Student: The target is a bacterial flavodoxin-like domain-containing protein.

Target sequence: MSKSLVAYFSVTGTTKLVAQNLAEAIGADLYEIKPEVAYKTADLDWTNKQSRSSVEMADMSSRPAIQKPLPDMKYSVLYVGFPIWWYRVPSIINTFLESFDLTDVVVIPFATSGGSAMGKTNEALSPSCVGAVLKEGHRFSVHTSNDELKQWSESFNLGN

Starting minibinder: QSIFTKKEKKEMVKTLQKIYDAFMIALPKITFGGSKAKEDQKIEKILIKKMKSIQKIIAILEQ

Folding the sequences together gives this model.
């Protein structure tokens, strides 16, 4: 039996829509990763080196806090969704992954972006996925259909 | 109706994403590397403008 969770971080709603559609398409549970301190519009300005996201992404050790309670990690497959910041994963995703023992959990990243492809997301996730099976992720447009999301999920052959 | 096929639009998006990421990799060297050269500041402004234009094109291609 494969049990799947779709966990996602979203500020502007784009990642949320893809994550909701993915969870529906594959029958997975859904969890929103909520920052303890919400991001404001000015915090997302990548053209400002003093914005919160720019400061966080310049510090590879940054671990923004997450609202409790965390989900019960009873899943064999974890899809983790996020917007791409600075060609990689927002540091709050590292906070989330590091909160669990992910031994033997299959971790599958997915992302949204206005401009970037997946960039260095898998490289940035790897230190927080010790013991896990980290898969290569995929960037989706907000218009990606449920059928396409399901086909992508099936391509990992997790029931074999 | 667009004259581009769905496949052509996806290929255009992939090409634009490569350009965008090349610029995004270059920006931290200027933004966080502490360059005070006037030439580097001019390049930074141009890169940001081009990156925003790329985002607009991708949004149109993917609607």
């Amino acid at each position: 039996m494969s049990k799947s969770l779709v966990a996602y971080f979203s500020v502007t709603g784009t990642t949320k829509l893809v994550a909701q559609n993915l969870a529906e398409a594959i029958g997975a549970d859904l969890y929103e990763i909520k920052p303890e301190v919400a991001y404001k519009t000015a915090d997302l300005d990548w053209t400002n080196k003093q914005s919160r996201s720019s400061v966080e992404m310049a510090d590879m050790s940054s671990r923004p806090a997450i609202q409790k309670p965390l989900p019960d990690m009873k899943y064999s497959v974890l899809y983790v969704g996020f917007p791409i910041w600075w060609y990689r994963v927002p540091s709050i995703i590292n906070t989330f992954l590091e909160s669990f023992d992910l031994t033997d959990v299959v971790v599958i990243p997915f992302a949204t972006s206005g401009g970037s492809a997946m960039g260095k997301t898998n490289e940035a996730l790897s230190p927080s996925c010790v013991g896990a099976v980290l898969k290569e992720g995929h960037r989706f447009s907000v218009h990606t259909s449920n059928d396409e999301l399901k086909q992508w999920s099936e391509s990992f052959n997790l029931g074999n | 109706q667009s004259i581009f096929t769905k496949k052509e639009k996806k290929e255009m998006v992939k090409t634009l994403q490569k350009i965008y990421d090349a610029f995004m990799i270059a920006l931290p060297k200027i933004t966080f590397g502490g360059s005070k050269a006037k030439e580097d500041q001019k390049i930074e402004k141009i890169l940001i403008k081009k990156m925003k234009s790329i985002q607009k094109i991708i949004a149109i291609l993917e609607q």

Tutor: All structures and effects discussed here are computed rather than measured, so real binding may differ.

Student: Would dropping the M24L, I48W mutant mean missing a better binder?

Tutor: No, predicted binding declines. The binder's Met24 rests against the target's Trp46, Trp86 and Tyr87, and the shorter leucine loses Trp46. At binder position 48, tryptophan keeps isoleucine's contacts with Trp46 and Thr47 and adds Trp86. Either substitution could be responsible.

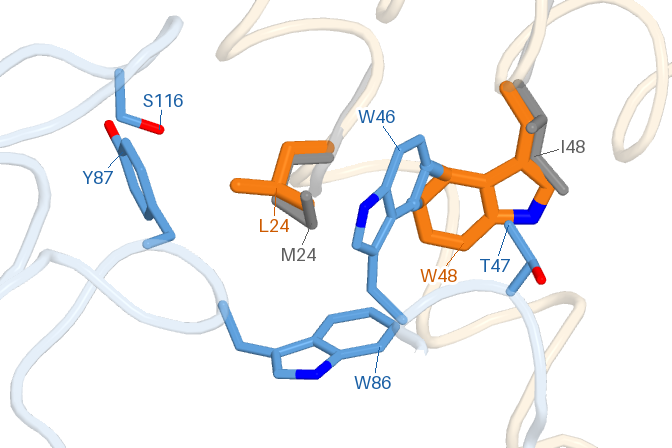
M24L and I48W, with old side chains in gray, new ones in orange, and target residues including Trp46, Trp86 and Tyr87 in blue. Each close-up shows one of several predicted models, with close polar atoms joined by dashes; the text goes by what most predictions agree on, which may be fewer bonds.

Student: Does the design bind better with M24L and E62D?

Tutor: No, it is predicted to be far worse, with no reliable placement on the target. The binder's Glu62, on helix 2, forms a salt bridge with target Arg139 and touches Ser141. Aspartate keeps the charge but may fall short, though M24L could also contribute.

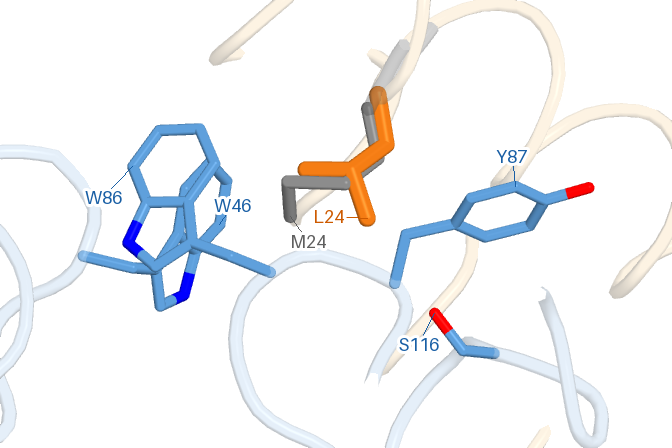
M24L with target Trp46, Trp86 and Tyr87.

Student: Would L27A strengthen the grip?

Tutor: No, it weakens the modelled grip. The binder's Leu27 lies against target Trp46, whereas alanine only grazes Trp86. The lost hydrophobic packing probably outweighs a new backbone hydrogen bond from binder Thr31 to target Lys49.

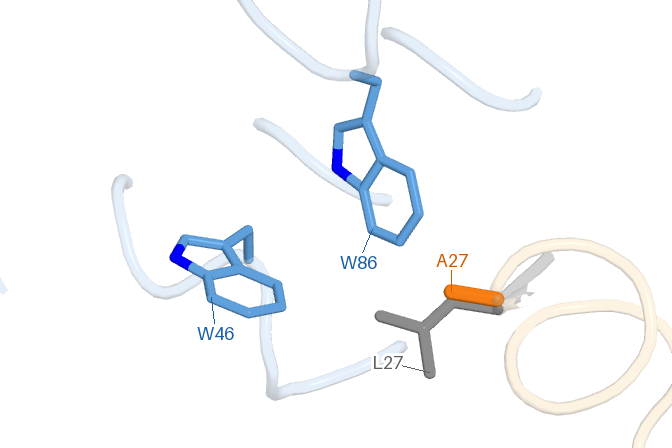
L27A with target Trp46 and Trp86.

Student: How does Q17T with I48V compare with the reference, our best design so far?

Tutor: It probably falls far below the reference, still the starting design. Binder Gln17 originally meets target Ser116 and Ala117, while Ile48 meets Trp46 and Thr47. Shorter side chains may loosen both patches, but the mutant's position is too uncertain to tell.

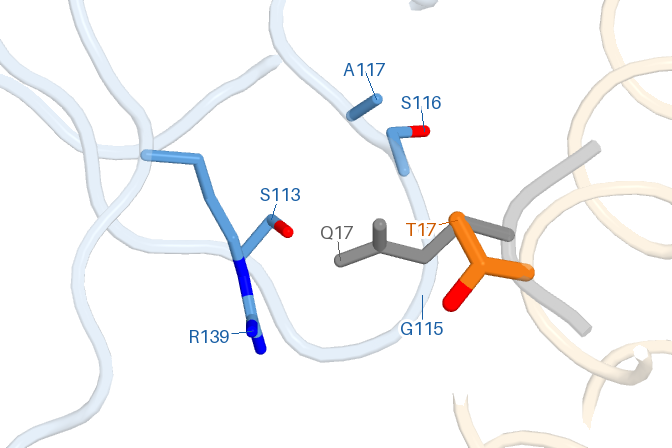
Q17T with target Ser116 and Ala117.

Student: If I set aside Y20M with L27K, do I lose a better binder?

Tutor: No, expected binding drops sharply, and no dependable complex emerges. The binder loses the Tyr20 ring lying along target Gly115 and Ser116, and trades the leucine beside Trp46 for a charged residue. Both are plausible costs.

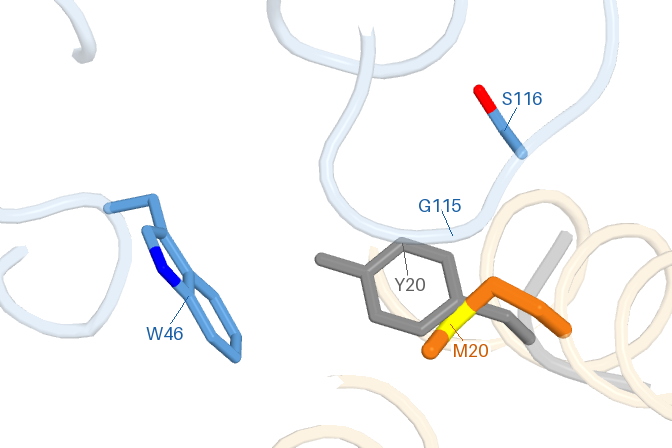
Y20M with target Gly115 and Ser116.

Student: Is binding better with K10R and Y20M?

Tutor: No, it is predicted to be worse. Binder Lys10 only brushes target Glu148, and arginine finds no lasting partner. Met20 keeps target Gly115 but loses Ser116. Nearby, binder Gln17 leaves Ser116 and Ala117, and Asp21 loses its hydrogen bond to Ser116. Binder Lys52 gains target Trp46, but the losses suggest that tyrosine helps seat its neighbors.

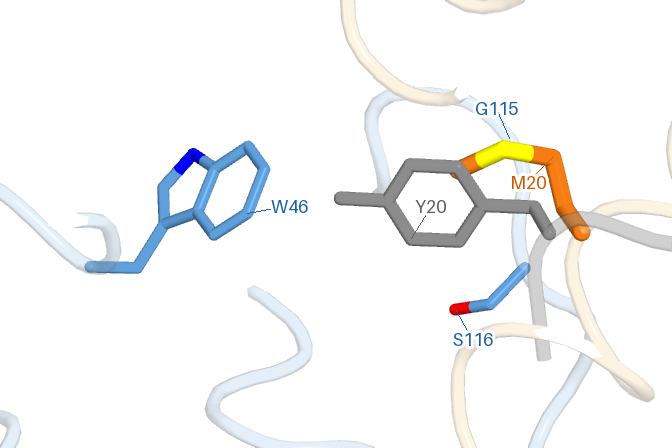
Y20M with target Trp46, Gly115 and Ser116.

Student: Would E62N tighten the hold?

Tutor: No, the computed hold is far weaker, with no trustworthy bound arrangement. Neutral, shorter asparagine cannot form the salt bridge with target Arg139. Since this substitution comes alone, it suggests that the charge pair is an important anchor.

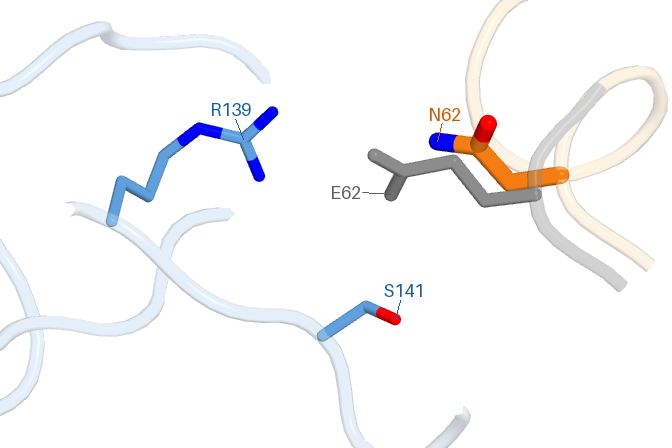
E62N with target Arg139 and Ser141.

Student: Weigh F32M with E62M against the reference.

Tutor: It probably does much worse, and its placement is unresolved. The salt bridge is again impossible, and the binder also gives up the Phe32 ring that sits among target Lys49, Ser54, Ala58 and Trp86. Losing Glu62 may be enough, so the cost of F32M is unclear.

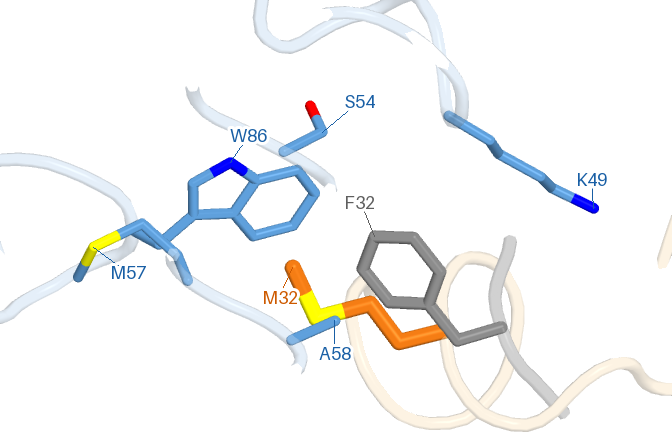
F32M with target Lys49, Ser54, Ala58 and Trp86.

Student: Would leaving out Q17N with I48V cost me a better binder?

Tutor: No, predicted binding falls steeply, leaving no convincing complex. Asparagine keeps the amide of binder Gln17 but has less reach toward target Ser116 and Ala117. I48V also accompanied Q17T, so valine could be the shared problem, as could shortening position 17.

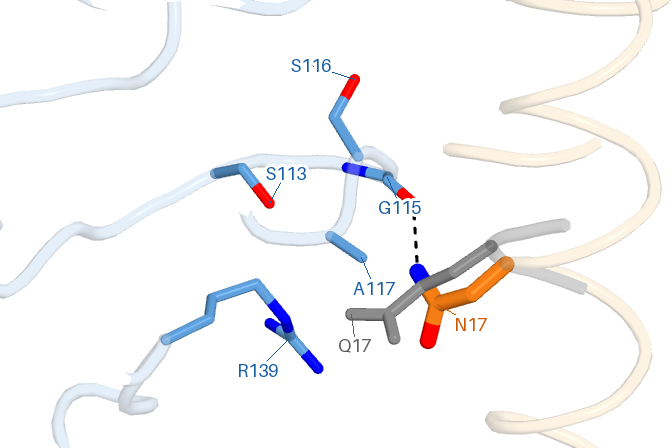
Q17N with target Ser116 and Ala117.

Student: Do L27Y and F32W improve binding?

Tutor: Yes, predicted binding improves, and this mutant becomes the reference. Binder Tyr27 keeps leucine's contact with target Trp46 and adds Trp86. Binder Trp32 retains Ala58 and Trp86, exchanging Lys49 and Ser54 for Met57. Larger rings plausibly cover the target's loop tryptophans better, though neither substitution can take sole credit.

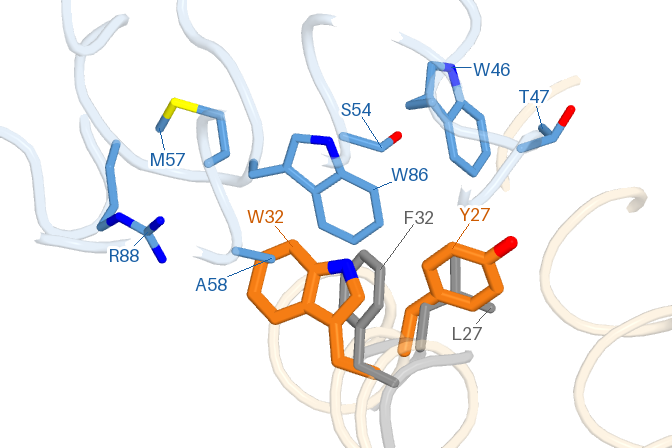
L27Y and F32W with target Trp46, Met57, Ala58 and Trp86.

Student: Would adding T31E and Q55N strengthen the grip?

Tutor: No, the modelled grip weakens greatly. Binder Thr31 leans on target Lys49, but glutamate makes no stable contact despite its complementary charge. Binder Asn55 keeps glutamine's contact with target Gly114 and adds a hydrogen bond to the Gly115 backbone. The contacts hardly explain so large a decline.

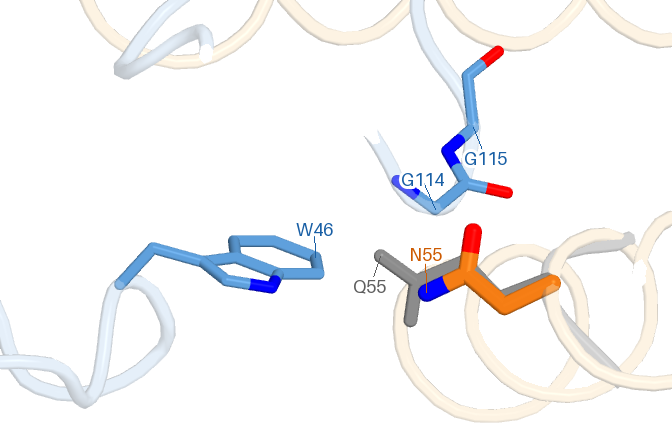
Q55N with target Gly114 and Gly115.

Student: How do Y20H and D21E measure up?

Tutor: They probably underperform the reference by a wide margin. Binder His20 keeps tyrosine's contacts and hydrogen bonds to target Ser116. However, binder Asp21 bonds to Ser116 and the Ala117 backbone, whereas the longer glutamate touches Gly119 instead. Hydrogen bonds need precise geometry, so the extra length may be the trouble.

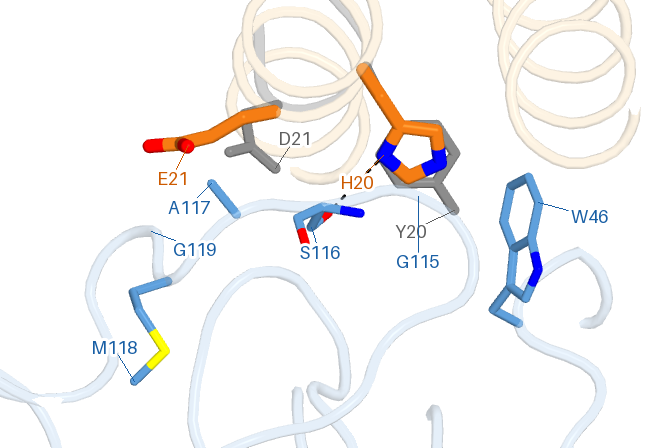
Y20H and D21E with target Ser116, Ala117 and Gly119.

Student: Would I miss a better binder by skipping Q17L with M24F?

Tutor: No, expected binding is far poorer. Binder Leu17 moves from target Ser116 and Ala117 to Gly115 and Arg139, while binder Ile58 loses Gly115. Phe24 keeps target Trp86 and Tyr87 but loses Trp46. Gains elsewhere, including binder Asp21 against Tyr87, apparently cannot compensate.

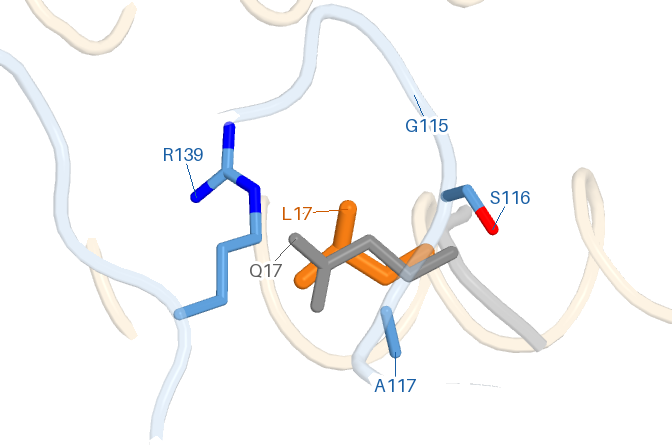
Q17L with target Gly115, Ser116, Ala117 and Arg139.

Student: Does Q17L with I48S bind better than the reference?

Tutor: No, it is predicted to bind worse. Leu17 shifts as before, and Ile58 again loses target Gly115. The small, polar Ser48 keeps target Trp46 but gives up Thr47, and binder Met24 loses Trp46. The repeated shift suggests leucine suits position 17 poorly, though it never appears alone.

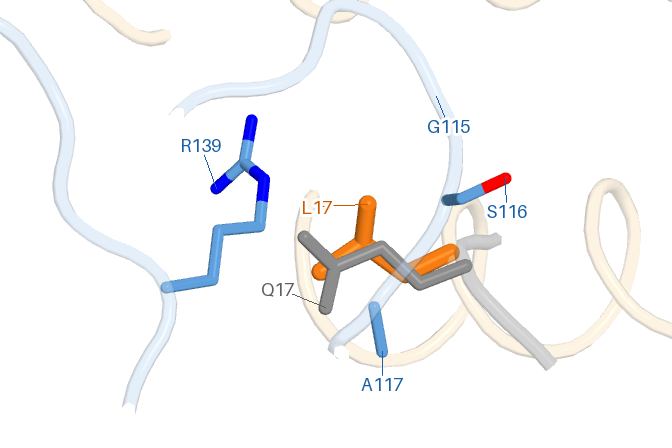
Q17L with target Gly115, Ser116, Ala117 and Arg139.

Student: Would T31F and Q55E give a firmer hold?

Tutor: Yes, computed binding strengthens, and both join the reference. Where binder Thr31 meets only target Lys49, phenylalanine spans Thr47, Asn48, Lys49 and Trp86, with a backbone hydrogen bond to Lys49. Binder Glu55 stays against target Gly114. Elsewhere, binder Lys10 gains a salt bridge to Glu148 and Gln17 a hydrogen bond to the Ser116 backbone, while Met24 loses Trp46 and Trp32 loses Met57. The ring's broad coverage is a plausible cause, but Q55E may contribute.

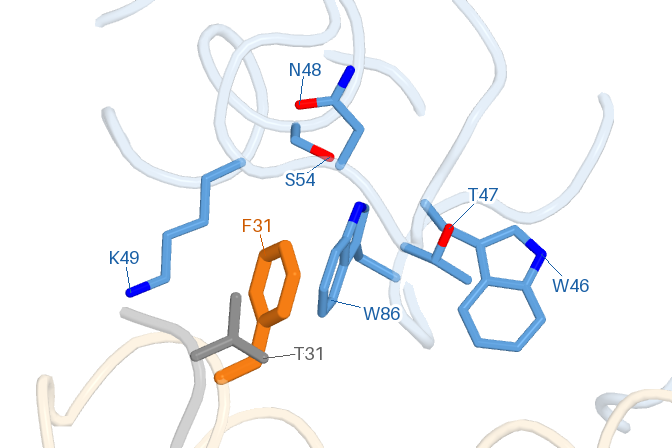
T31F with target Thr47, Asn48, Lys49 and Trp86.

Student: Evaluate P28M against that reference.

Tutor: It probably outperforms the reference and is kept. Binder Pro28 touches target Trp86, and methionine reaches Tyr87 as well. A flexible hydrophobic chain suits those rings, and removing proline may also steady helix 1.

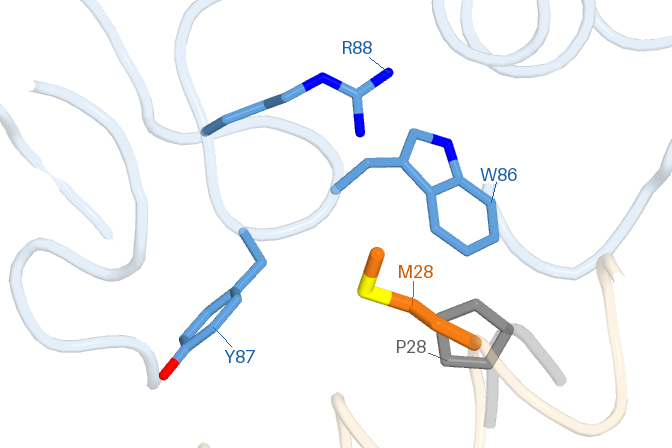
P28M with target Trp86, Tyr87 and Arg88.

Student: Which design is best overall?

Tutor: The one carrying L27Y, P28M, T31F, F32W and Q55E. It is predicted to bind far better than the start, with a confidently modelled interface.

Its sequence: QSIFTKKEKKEMVKTLQKIYDAFMIAYMKIFWGGSKAKEDQKIEKILIKKMKSIEKIIAILEQ

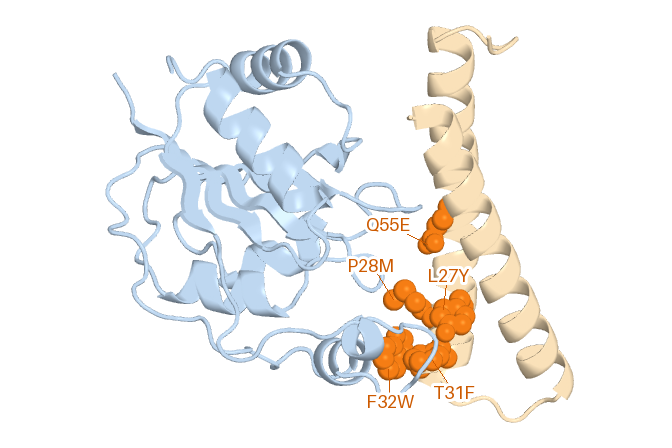
The final complex, with the target pale blue, the binder pale orange and the substituted side chains as orange spheres.

Student: What does this target want from a binder?

Tutor: The predictions favor large aromatic and hydrophobic side chains around the target's Trp46, Trp86 and Tyr87. Binder helix 1 supplies Tyr27, Met28, Phe31 and Trp32, with Tyr27 also hydrogen bonding to the Trp46 backbone. Helix 2 adds Ile48, Met51 and Lys52 against Trp46.

Along the target loop from Gly114 to Ala117, they favor a close fit from the binder's long, polar Gln17, aromatic Tyr20 and short, hydrogen-bonding Asp21, supported by Glu55 and Ile58. Target Arg139 calls for glutamate at binder position 62.

They disfavor trimming position 27 to alanine or replacing Glu62. On the less certain evidence of paired substitutions, they also disfavor replacing Gln17, Tyr20, Met24 or Ile48, lengthening Asp21, or placing lysine at 27 or glutamate at 31.